# Substitutions in a minibinder against glucose 1-dehydrogenase

The target is a bacterial glucose 1-dehydrogenase (NAD(P)(+)).

Target sequence: MKLKDKVAIVTGASKGIGKSIAIRYAEEGATVVLASRSEDLLASIASRIQDSGGRALALTVDVRRPESLEAVVRKTASEFGRLDIMINNAGISMVHPSEDLKPEDWQRALETDLFGVFYGCQSAARQMLSQASGGCIINISSMYGIIAAPMRAAYCASKAGANMLTKLLACEWAAKNIRVNAIAPGYIRTELVQGIIDKGMLPVGAIQKRTPQGRIGEVDDLLGIAVLLASDESSFMTGAVIPVDGGWSAYGYL

Starting binder sequence: SLKEEVLREFREIREELKKYGYDVDGEDEINELLDSENGIDQQAVPEVLAFLKKKLEELKEAKER

Here is the predicted structure of the unmutated complex.
């Protein structure tokens, strides 16, 4: 158990990557606070963790509202005495021709994917500083924060901004024993994406051909690095932006 | 809304594909992706639309030959 007695918050925990990280952290001995807008799915996941002998708490959060994130952190500290790990995973995509993207849609994407990341970092750090034990923050970014794709102006900008916030806050909080790192996934076969694949609507072959490792990623491809970054085994890692994309962002040849 | 625009575009492409005997019943799956709290999942939606548009063009060209 690499995360024994640690207390973690995972945002966007109702589905996909966030859900899988939360479950894996509980398996590694962490107490897990599941936070999202989706109350029904959170309760189900918390029950699954508790039935397996783990500790979990489900809380509603809107990452666009700093007071909502502060309330989740406060409740976590009240219930479990500390906060050790903050996973900023909540996010949305925003795909539209850039010349036609409405200001309110641009703003909505930034509020979740960039402002929400900062609010999560800020709220977690306030708690970690007050308890003197430090902690770690992990931002779920994207390979599209490193390289570009068309029609993703708000998404790419937000994820690039999240990568720079990771570096900045890591440097700023290093002396306070707070580590800040980012995971930048490529295309990942979550349950939702599998549903599209099963309907024959996703060009998996094109994704495989573009990816140097020749395959779409699996959620399990992200869990090892998520555990490592939260554990004491990564104590000298801070400010890292780590692609988990099968070599996609490293490869620009034909 | 942008979500409503995406769903409308999917429905239009689906109706056109049906005229060529190709039916994709995936609106619920697209809607779930658009409601995802994870931008990584949502990145699949534009790839779906591009794929279906390309499929429609291929079917139109094959019929015209």
């Amino acid at each position: 158990m690499k995360l024994k007695d640690k207390v973690a918050i995972v945002t966007g925990a109702s589905k996909g990557i966030g859900k899988s990280i939360a479950i894996r952290y509980a398996e590694e001995g962490a107490t897990v606070v599941l936070a999202s807008r989706s109350e029904d799915l959170l309760a189900s996941i918390a029950s699954r963790i508790q039935d397996s002998g783990g500790r979990a708490l489900a809380l509603t959060v809107d990452v666009r509202r700093p007071e909502s994130l502060e309330a989740v952190v406060r409740k976590t500290a009240s219930e479990f005495g500390r906060l050790d790990i903050m996973i900023n995973n909540a996010g949305i995509s925003m795909v539209h021709p850039s010349e036609d993207l409405k200001p309110e849609d641009w703003q909505r994407a930034l509020e979740t994917d960039l402002f929400g990341v900062f609010y999560g970092c800020q709220s977690a750090a306030r708690q970690m500083l007050s308890q003197a034990s430090g902690g770690c923050i992990i931002n779920i970014s994207s390979m599209y924060g490193i390289i570009a794709a068309p029609m993703r102006a708000a998404y790419c900008a937000s994820k690039a901004g999240a990568n720079m916030l990771t570096k900045l806050l890591a440097c700023e909080w290093a002396a306070k024993n707070i580590r800040v790192n980012a995971i930048a996934p490529g295309y990942i076969r979550t349950e939702l994406v599998q549903g599209i694949i099963d309907k024959g609507m996703l060009p998996v072959g094109a994704i495989q051909k573009r990816t140097p490792q020749g395959r779409i990623g699996e959620v399990d491809d992200l869990l090892g690095i998520a555990v490592l970054l939260a554990s004491d085994e990564s104590s000298f890692m801070t400010g890292a932006v780590i692609p988990v994309d099968g070599g996609w962002s490293a490869y620009g040849y034909l | 809304s942008l979500k409503e625009e995406v769903l409308r575009e999917f429905r239009e492409i689906r109706e056109e594909l049906k005229k060529y005997g190709y039916d994709v019943d995936g609106e619920d799956e697209i809607n779930e992706l658009l409601d995802s709290e994870n931008g990584i999942d949502q990145q699949a939606v534009p790839e779906v639309l591009a794929f279906l548009k390309k499929k429609l063009e291929e079917l139109k060209e094959a019929k015209e030959r």

All structures and binding effects described here are computed rather than measured.

1. The binder variant E5→Q/D41→F/V48→W is predicted to bind far worse than the starting design, which serves as the reference. In the reference, E5 forms a salt bridge with target K102, D41 hydrogen-bonds to target T190, and V48 rests against target M201. The variant cannot be placed reliably, so lost polar contacts and crowding by the new rings are only possible explanations.

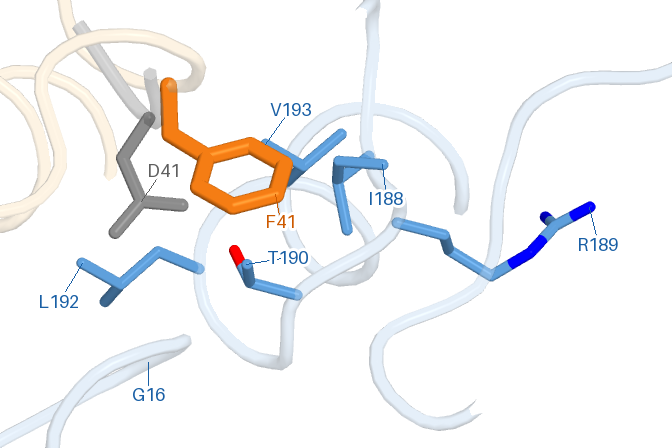
D41→F overlaid on the reference pose near target T190 and L192, with the old side chain gray, the new one orange and target residues blue. Dashes in these pictures mark polar contacts in a single prediction; only those that persist from model to model count as bonds in the text.

2. Predicted affinity is far lower for E29→N/E37→Y/Q43→L/P46→Q. The reference pairs E29 with target K199, hydrogen-bonds through E37 to target S14 and through Q43 to target S93 and R152, and sets P46 against target V95. No dependable complex emerges for the variant, but asparagine lacks the charge for a salt bridge, and a leucine side chain cannot hydrogen-bond.

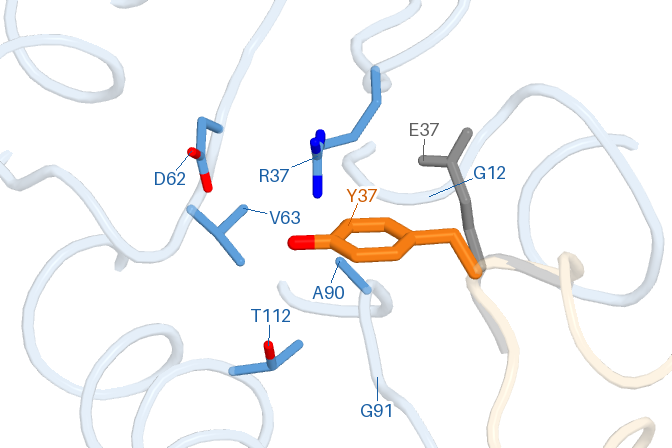
E37→Y with target G12, R37, A90 and G91.

3. E37→L/D41→T/P46→M makes a much poorer predicted binder, with no well-defined position on the target. Binder E37 normally lies along the target's S36 and R37, while D41 meets target T190 and L192. Removing both carboxylates may undo this polar docking, although replacing the proline beside target V95 and R152 could also contribute.

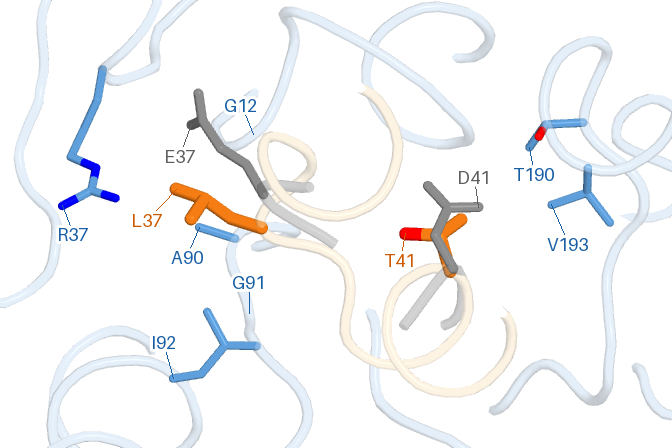
E37→L and D41→T with target R37, G91 and T190.

4. By the model, E37→L/E47→G/V48→L is far less likely to bind. Besides changing the binder's loop glutamate and the valine beside target M201, it removes the side chain that forms a salt bridge with target R152 and a hydrogen bond with target Y187. Glycine may also loosen the binder's third helix, but the variant's placement is too uncertain to tell.

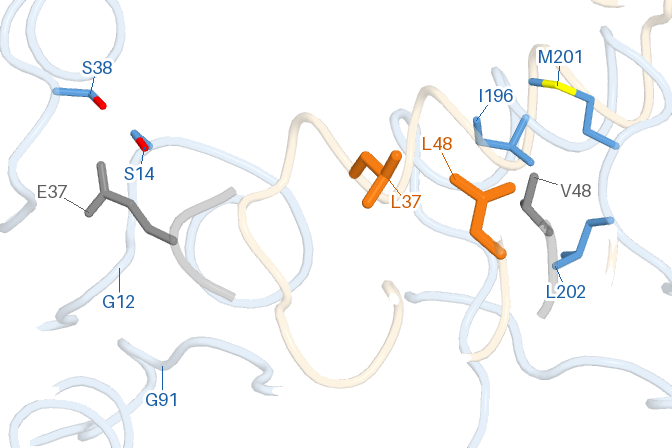
E37→L and V48→L overlaid on the reference pose, with target S14, G91 and M201.

5. L33→V/N38→L/D41→M/Q42→M is predicted to be very harmful. In the reference, L33 covers the target's hydrophobic L192, V193 and I196, while binder N38, D41 and Q42 hydrogen-bond to target N89, T190 and the S93 backbone, respectively. The variant finds no convincing fit, perhaps because it shortens a hydrophobic contact while offering greasy side chains to polar partners.

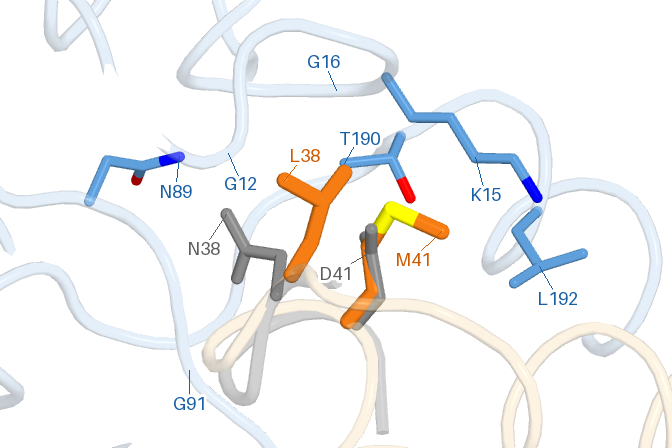
N38→L and D41→M with target N89, G91, T190 and L192.

6. L2→Y/N38→S is predicted to bind better and becomes the reference. Binder L2 lies against target M94 and H96; the tyrosine keeps the M94 contact and reaches target V95, hydrogen-bonding to its backbone. Binder S38 gives up the asparagine's bond to target N89 but retains the backbone bond to target G91. Tyrosine's combination of a ring and a polar tip may suit this target loop, though either substitution could account for the gain.

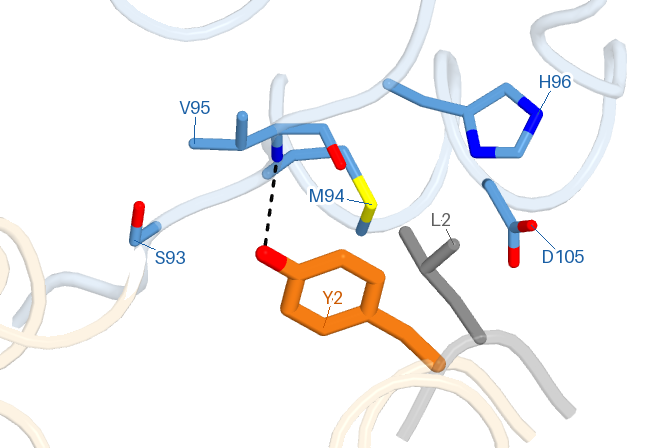
L2→Y with target M94, V95 and H96.

7. With G39→A/A44→Y/F51→Y, predicted affinity is lower. The alanine adds packing against target G91, I92 and Y155, though the glycine's backbone bond to Y155 goes. Binder Y44 fills space that alanine hardly reaches, among target Y187, I188, V193 and L202, and binder Y51 stays on target M201 and P203. Meanwhile, binder Q43 loses its hydrogen bonds to target S93 and R152, which may outweigh the added packing.

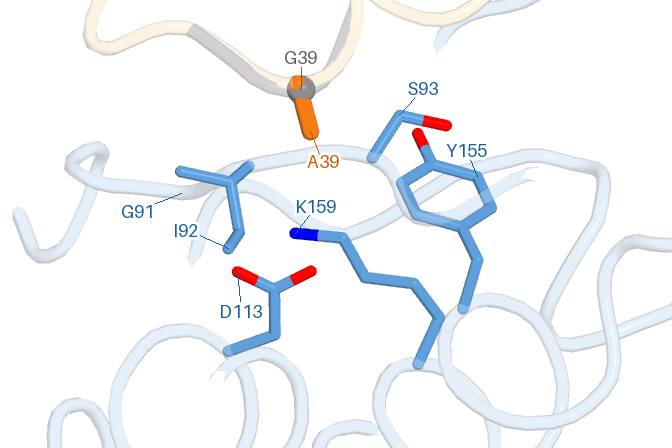
G39→A with target G91, I92 and Y155.

8. E5→D/E32→L/L33→F/E37→F is a far poorer predicted binder than the reference. There, binder E5 pairs with target K102, binder E32 and L33 both contact target L192, and binder E37 hydrogen-bonds to the backbone of target R37. The phenylalanines may be too bulky or too nonpolar for their sites, but without a trustworthy structure the cause stays open.

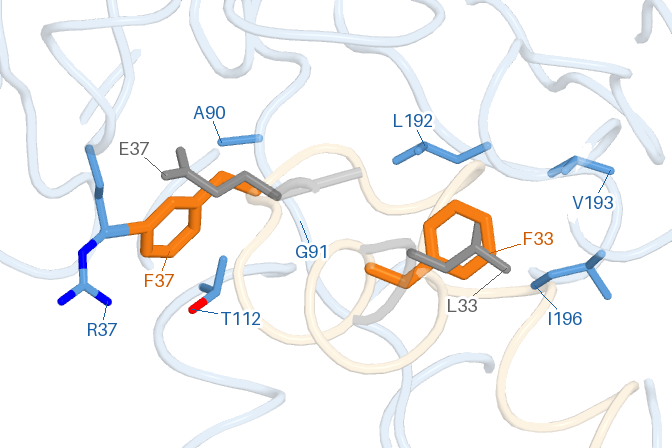
E37→F and L33→F with target R37, G91, L192 and I196.

9. The model makes E29→W/I30→T/D41→L/F51→E much less likely to bind and leaves its orientation unresolved. The substitutions remove the acids that engage target K199 and T190. They also make two binder positions near target M201 polar: I30, which only grazes it, and F51, which lies across it and target P203. Both polar and hydrophobic matching plausibly suffer.

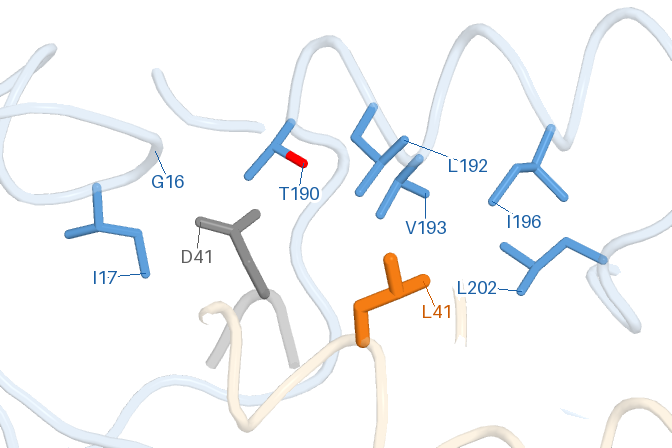
D41→L with target T190, L192 and V193.

10. G39→A/Q43→E/A44→Y/P46→G is predicted to be helpful, and all four substitutions carry forward. Binder A39 and Y44 pack much as in variant 7, with the tyrosine hydrogen-bonding to the backbone of target I188. Binder E43 replaces the glutamine's hydrogen bonds with a salt bridge to target R152, and G46 largely withdraws from target V95 and R152. Binder Y2 and Q42 also gain hydrogen bonds to target S93. The contrast with variant 7 suggests that the value of A39 and Y44 depends on their neighbours, without separating the effects of positions 43, 46 and 51.

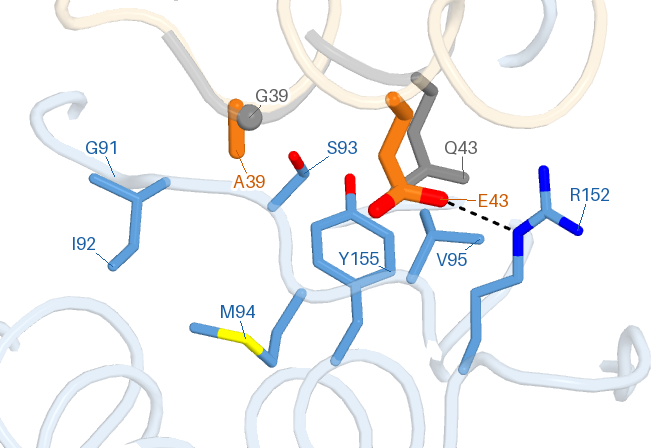
Q43→E and G39→A with target G91, S93, R152 and Y155.

11. Predicted affinity is higher with E5→D/A39→S/F51→Y, which becomes the reference. Binder S39 keeps the alanine's packing and backbone bond to target G91, and adds hydrogen bonds to target Y155 and K159. Binder D5 preserves the salt bridge to target K102, and Y51 covers target M201, L202 and P203 as the phenylalanine does. A small hydroxyl reaching two polar partners is the likeliest explanation, although the serine is not tested alone.

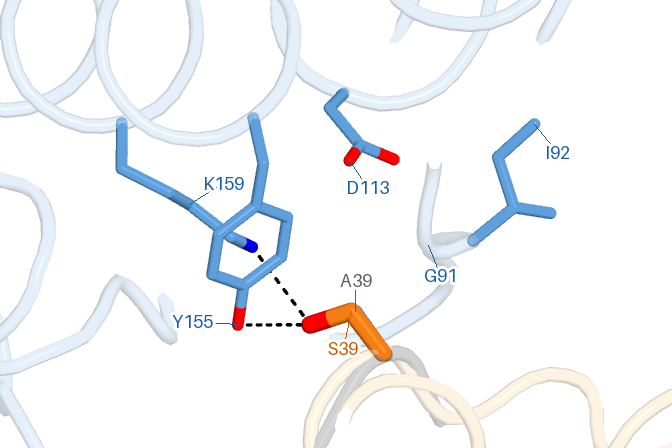
A39→S with target G91, Y155 and K159.

12. E29→D/E37→L/I40→Q/Y51→E is predicted to bind much worse. Binder D29 still pairs with target K199, but L37 loses the glutamate's hydrogen bond to the backbone of target R37. Binder Q40 trades contact with target I188 for a hydrogen bond to target Y155, and E51 puts a charge against target M201, L202 and P203. Burying polar groups on these hydrophobic surfaces is probably costly.

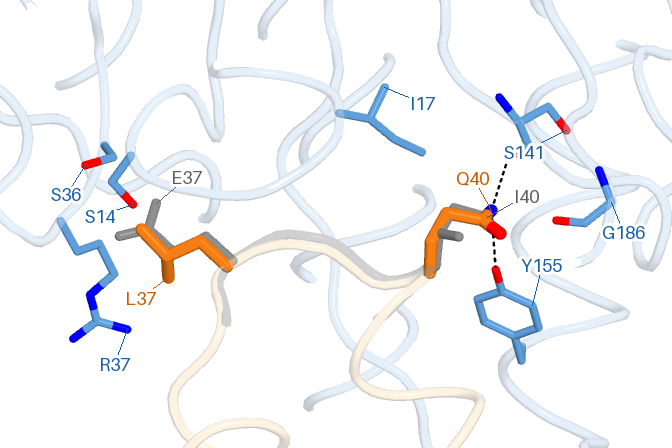
E37→L and I40→Q with target I17, S36, R37 and Y155.

13. Y2→D/E37→D/S39→G/V48→A is far less likely to bind, by the model. Binder D2 leaves the target's S93–V95 loop for a salt bridge with target R108, close to the like charge of target D105. Binder G39 loses the serine's packing and its bonds to target Y155 and K159. Since binder D37 keeps its bonds to the target backbone and A48 still touches target M201, positions 2 and 39 look the more likely causes.

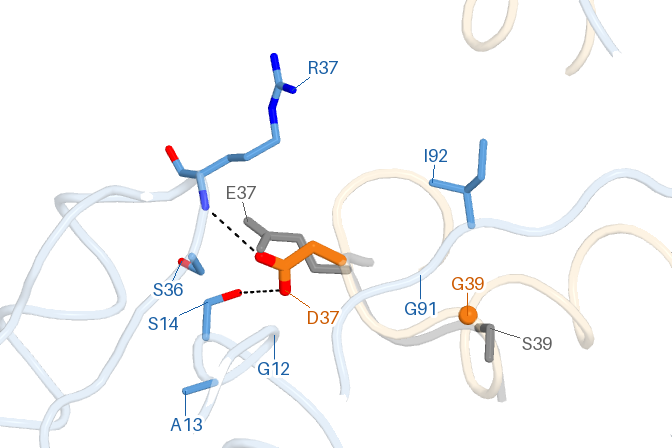
E37→D and S39→G with target S14, S36, R37 and G91.

14. E29→V/E37→D/E43→H gives a poorer predicted binder. Binder V29 preserves the packing on target G195, I196 and K199 but not the salt bridge. Binder H43 gains aromatic neighbours, yet holds target R152 by a hydrogen bond in place of an ion pair. The shorter binder D37 bonds to target S14 and S36 and lets go of target R37. The new contacts apparently fail to repay these losses.

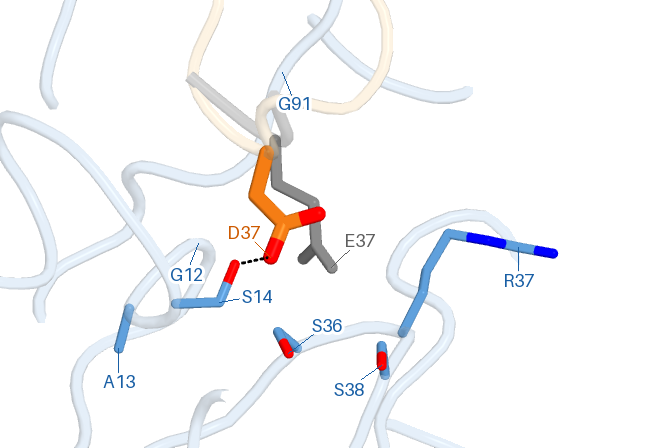
E37→D with target G12, S14, S36 and R37.

15. The pair E37→R/D41→L is predicted to be strongly harmful. The new arginine keeps the backbone bond to target G91, but loses the glutamate's bond to the backbone of target R37 and brings a positive charge beside that residue. Binder L41 still touches target T190 but cannot reproduce the aspartate's hydrogen bond. Repulsion and lost hydrogen bonds together offer a reasonable explanation.

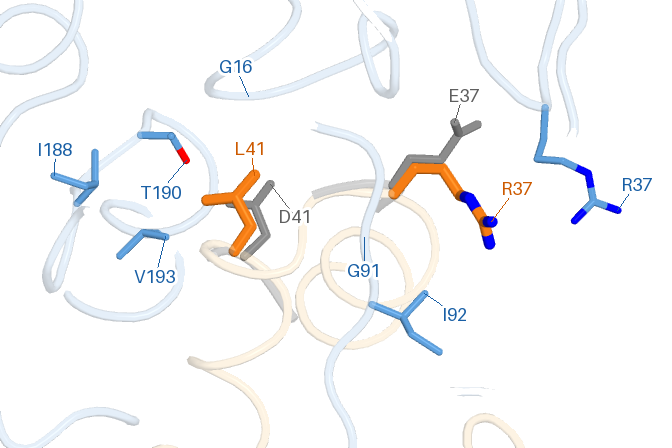
E37→R and D41→L with target R37, G91 and T190.

16. Predicted affinity drops sharply for Y2→H/E32→A/S39→G/A50→E. Binder H2 stays against target M94 but lacks the tyrosine's bonds to target S93 and V95, and G39 again gives up target Y155 and K159. Binder position 32 is peripheral before and after. Binder E50 forms a salt bridge with target R152 where alanine has no lasting contact, but this seems insufficient to compensate.

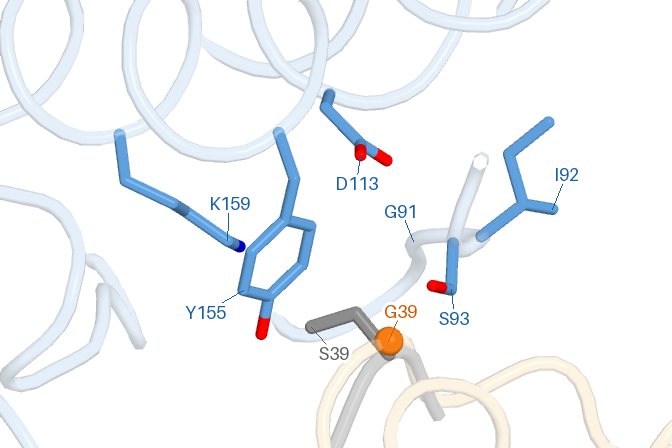
S39→G with target G91, I92, Y155 and K159.

17. Y2→K/D5→E/L52→M is predicted to bind far worse and has no reliable bound arrangement. Glutamate at binder position 5 pairs with target K102 in earlier references, and binder L52 only brushes target M201. Suspicion therefore falls on losing the tyrosine from the target's S93–V95 loop, though an effect of methionine on the binder's fold cannot be excluded.

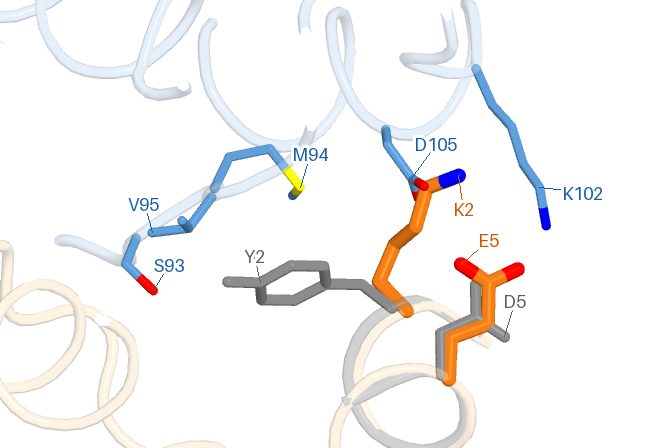
Y2→K and D5→E overlaid on the reference pose, with target M94, V95, K102 and D105.

18. By the model, S39→N/D41→G/Y44→F is less likely to bind. The larger binder N39 contacts target I17 and N89 in place of G91, Y155 and K159. Binder G41 loses the hydrogen bond to target T190, while F44 keeps the ring's packing but has no hydroxyl for the backbone of target I188. Any of these changes in hydrogen bonding could contribute.

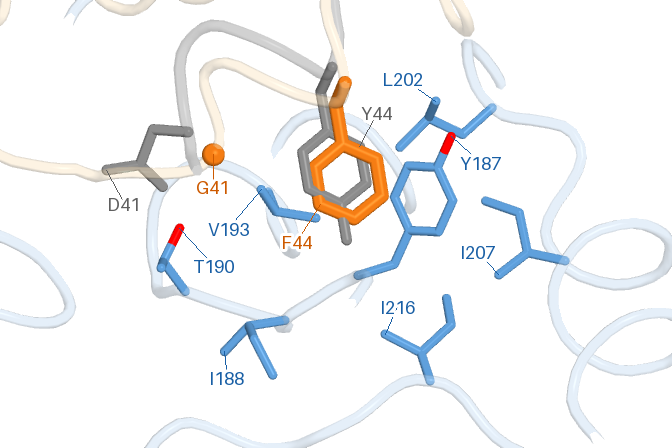
Y44→F and D41→G with target Y187, I188, T190 and V193.

The best design overall is variant 11, which carries L2→Y/E5→D/N38→S/G39→S/Q43→E/A44→Y/P46→G/F51→Y. It is predicted to bind far better than the starting design, and its interface is modelled with confidence.

Final binder sequence: SYKEDVLREFREIREELKKYGYDVDGEDEINELLDSESSIDQEYVGEVLAYLKKKLEELKEAKER

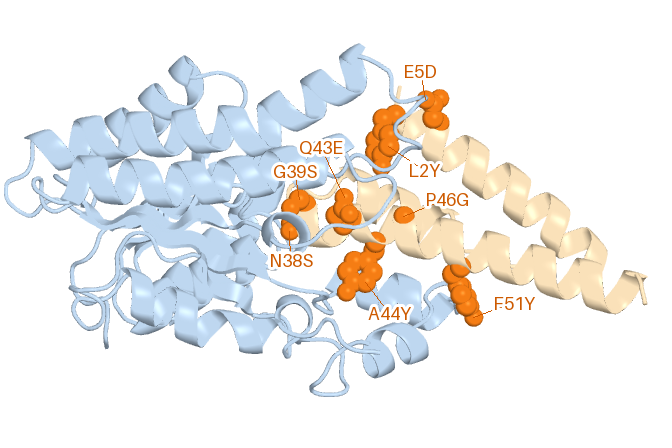
The final complex, with the target pale blue, the binder pale orange and side chains that differ from the start as orange spheres.

The predictions favor a binder whose third helix and preceding loop satisfy the target's polar groups, though each preference is inferred from substitutions made in combination. Binder position 39 suits a small hydroxyl that reaches target Y155 and K159, and Q42 supplies hydrogen bonds to target S93. Acids are favored at binder E37 beside target R37, D41 at target T190, E43 and E47 around target R152, and E29 opposite target K199. Either acid at binder position 5 reaches target K102.

The favored packing places binder I40 against target I17, P185 and I188, binder L33 against target L192 and I196, and binder F10, V24, I30, V48 and an aromatic residue 51 around target M201. Tyrosines at binder positions 2 and 44 combine packing with hydrogen bonds to the target backbone, at V95 and I188 respectively.

The predictions argue against replacing binder E37 or D41, putting a charged residue or histidine at position 2, returning position 39 to glycine, or introducing glutamine at 40 or glutamate at 51. Added bulk appears most useful when the surrounding hydrogen bonds and salt bridges survive it.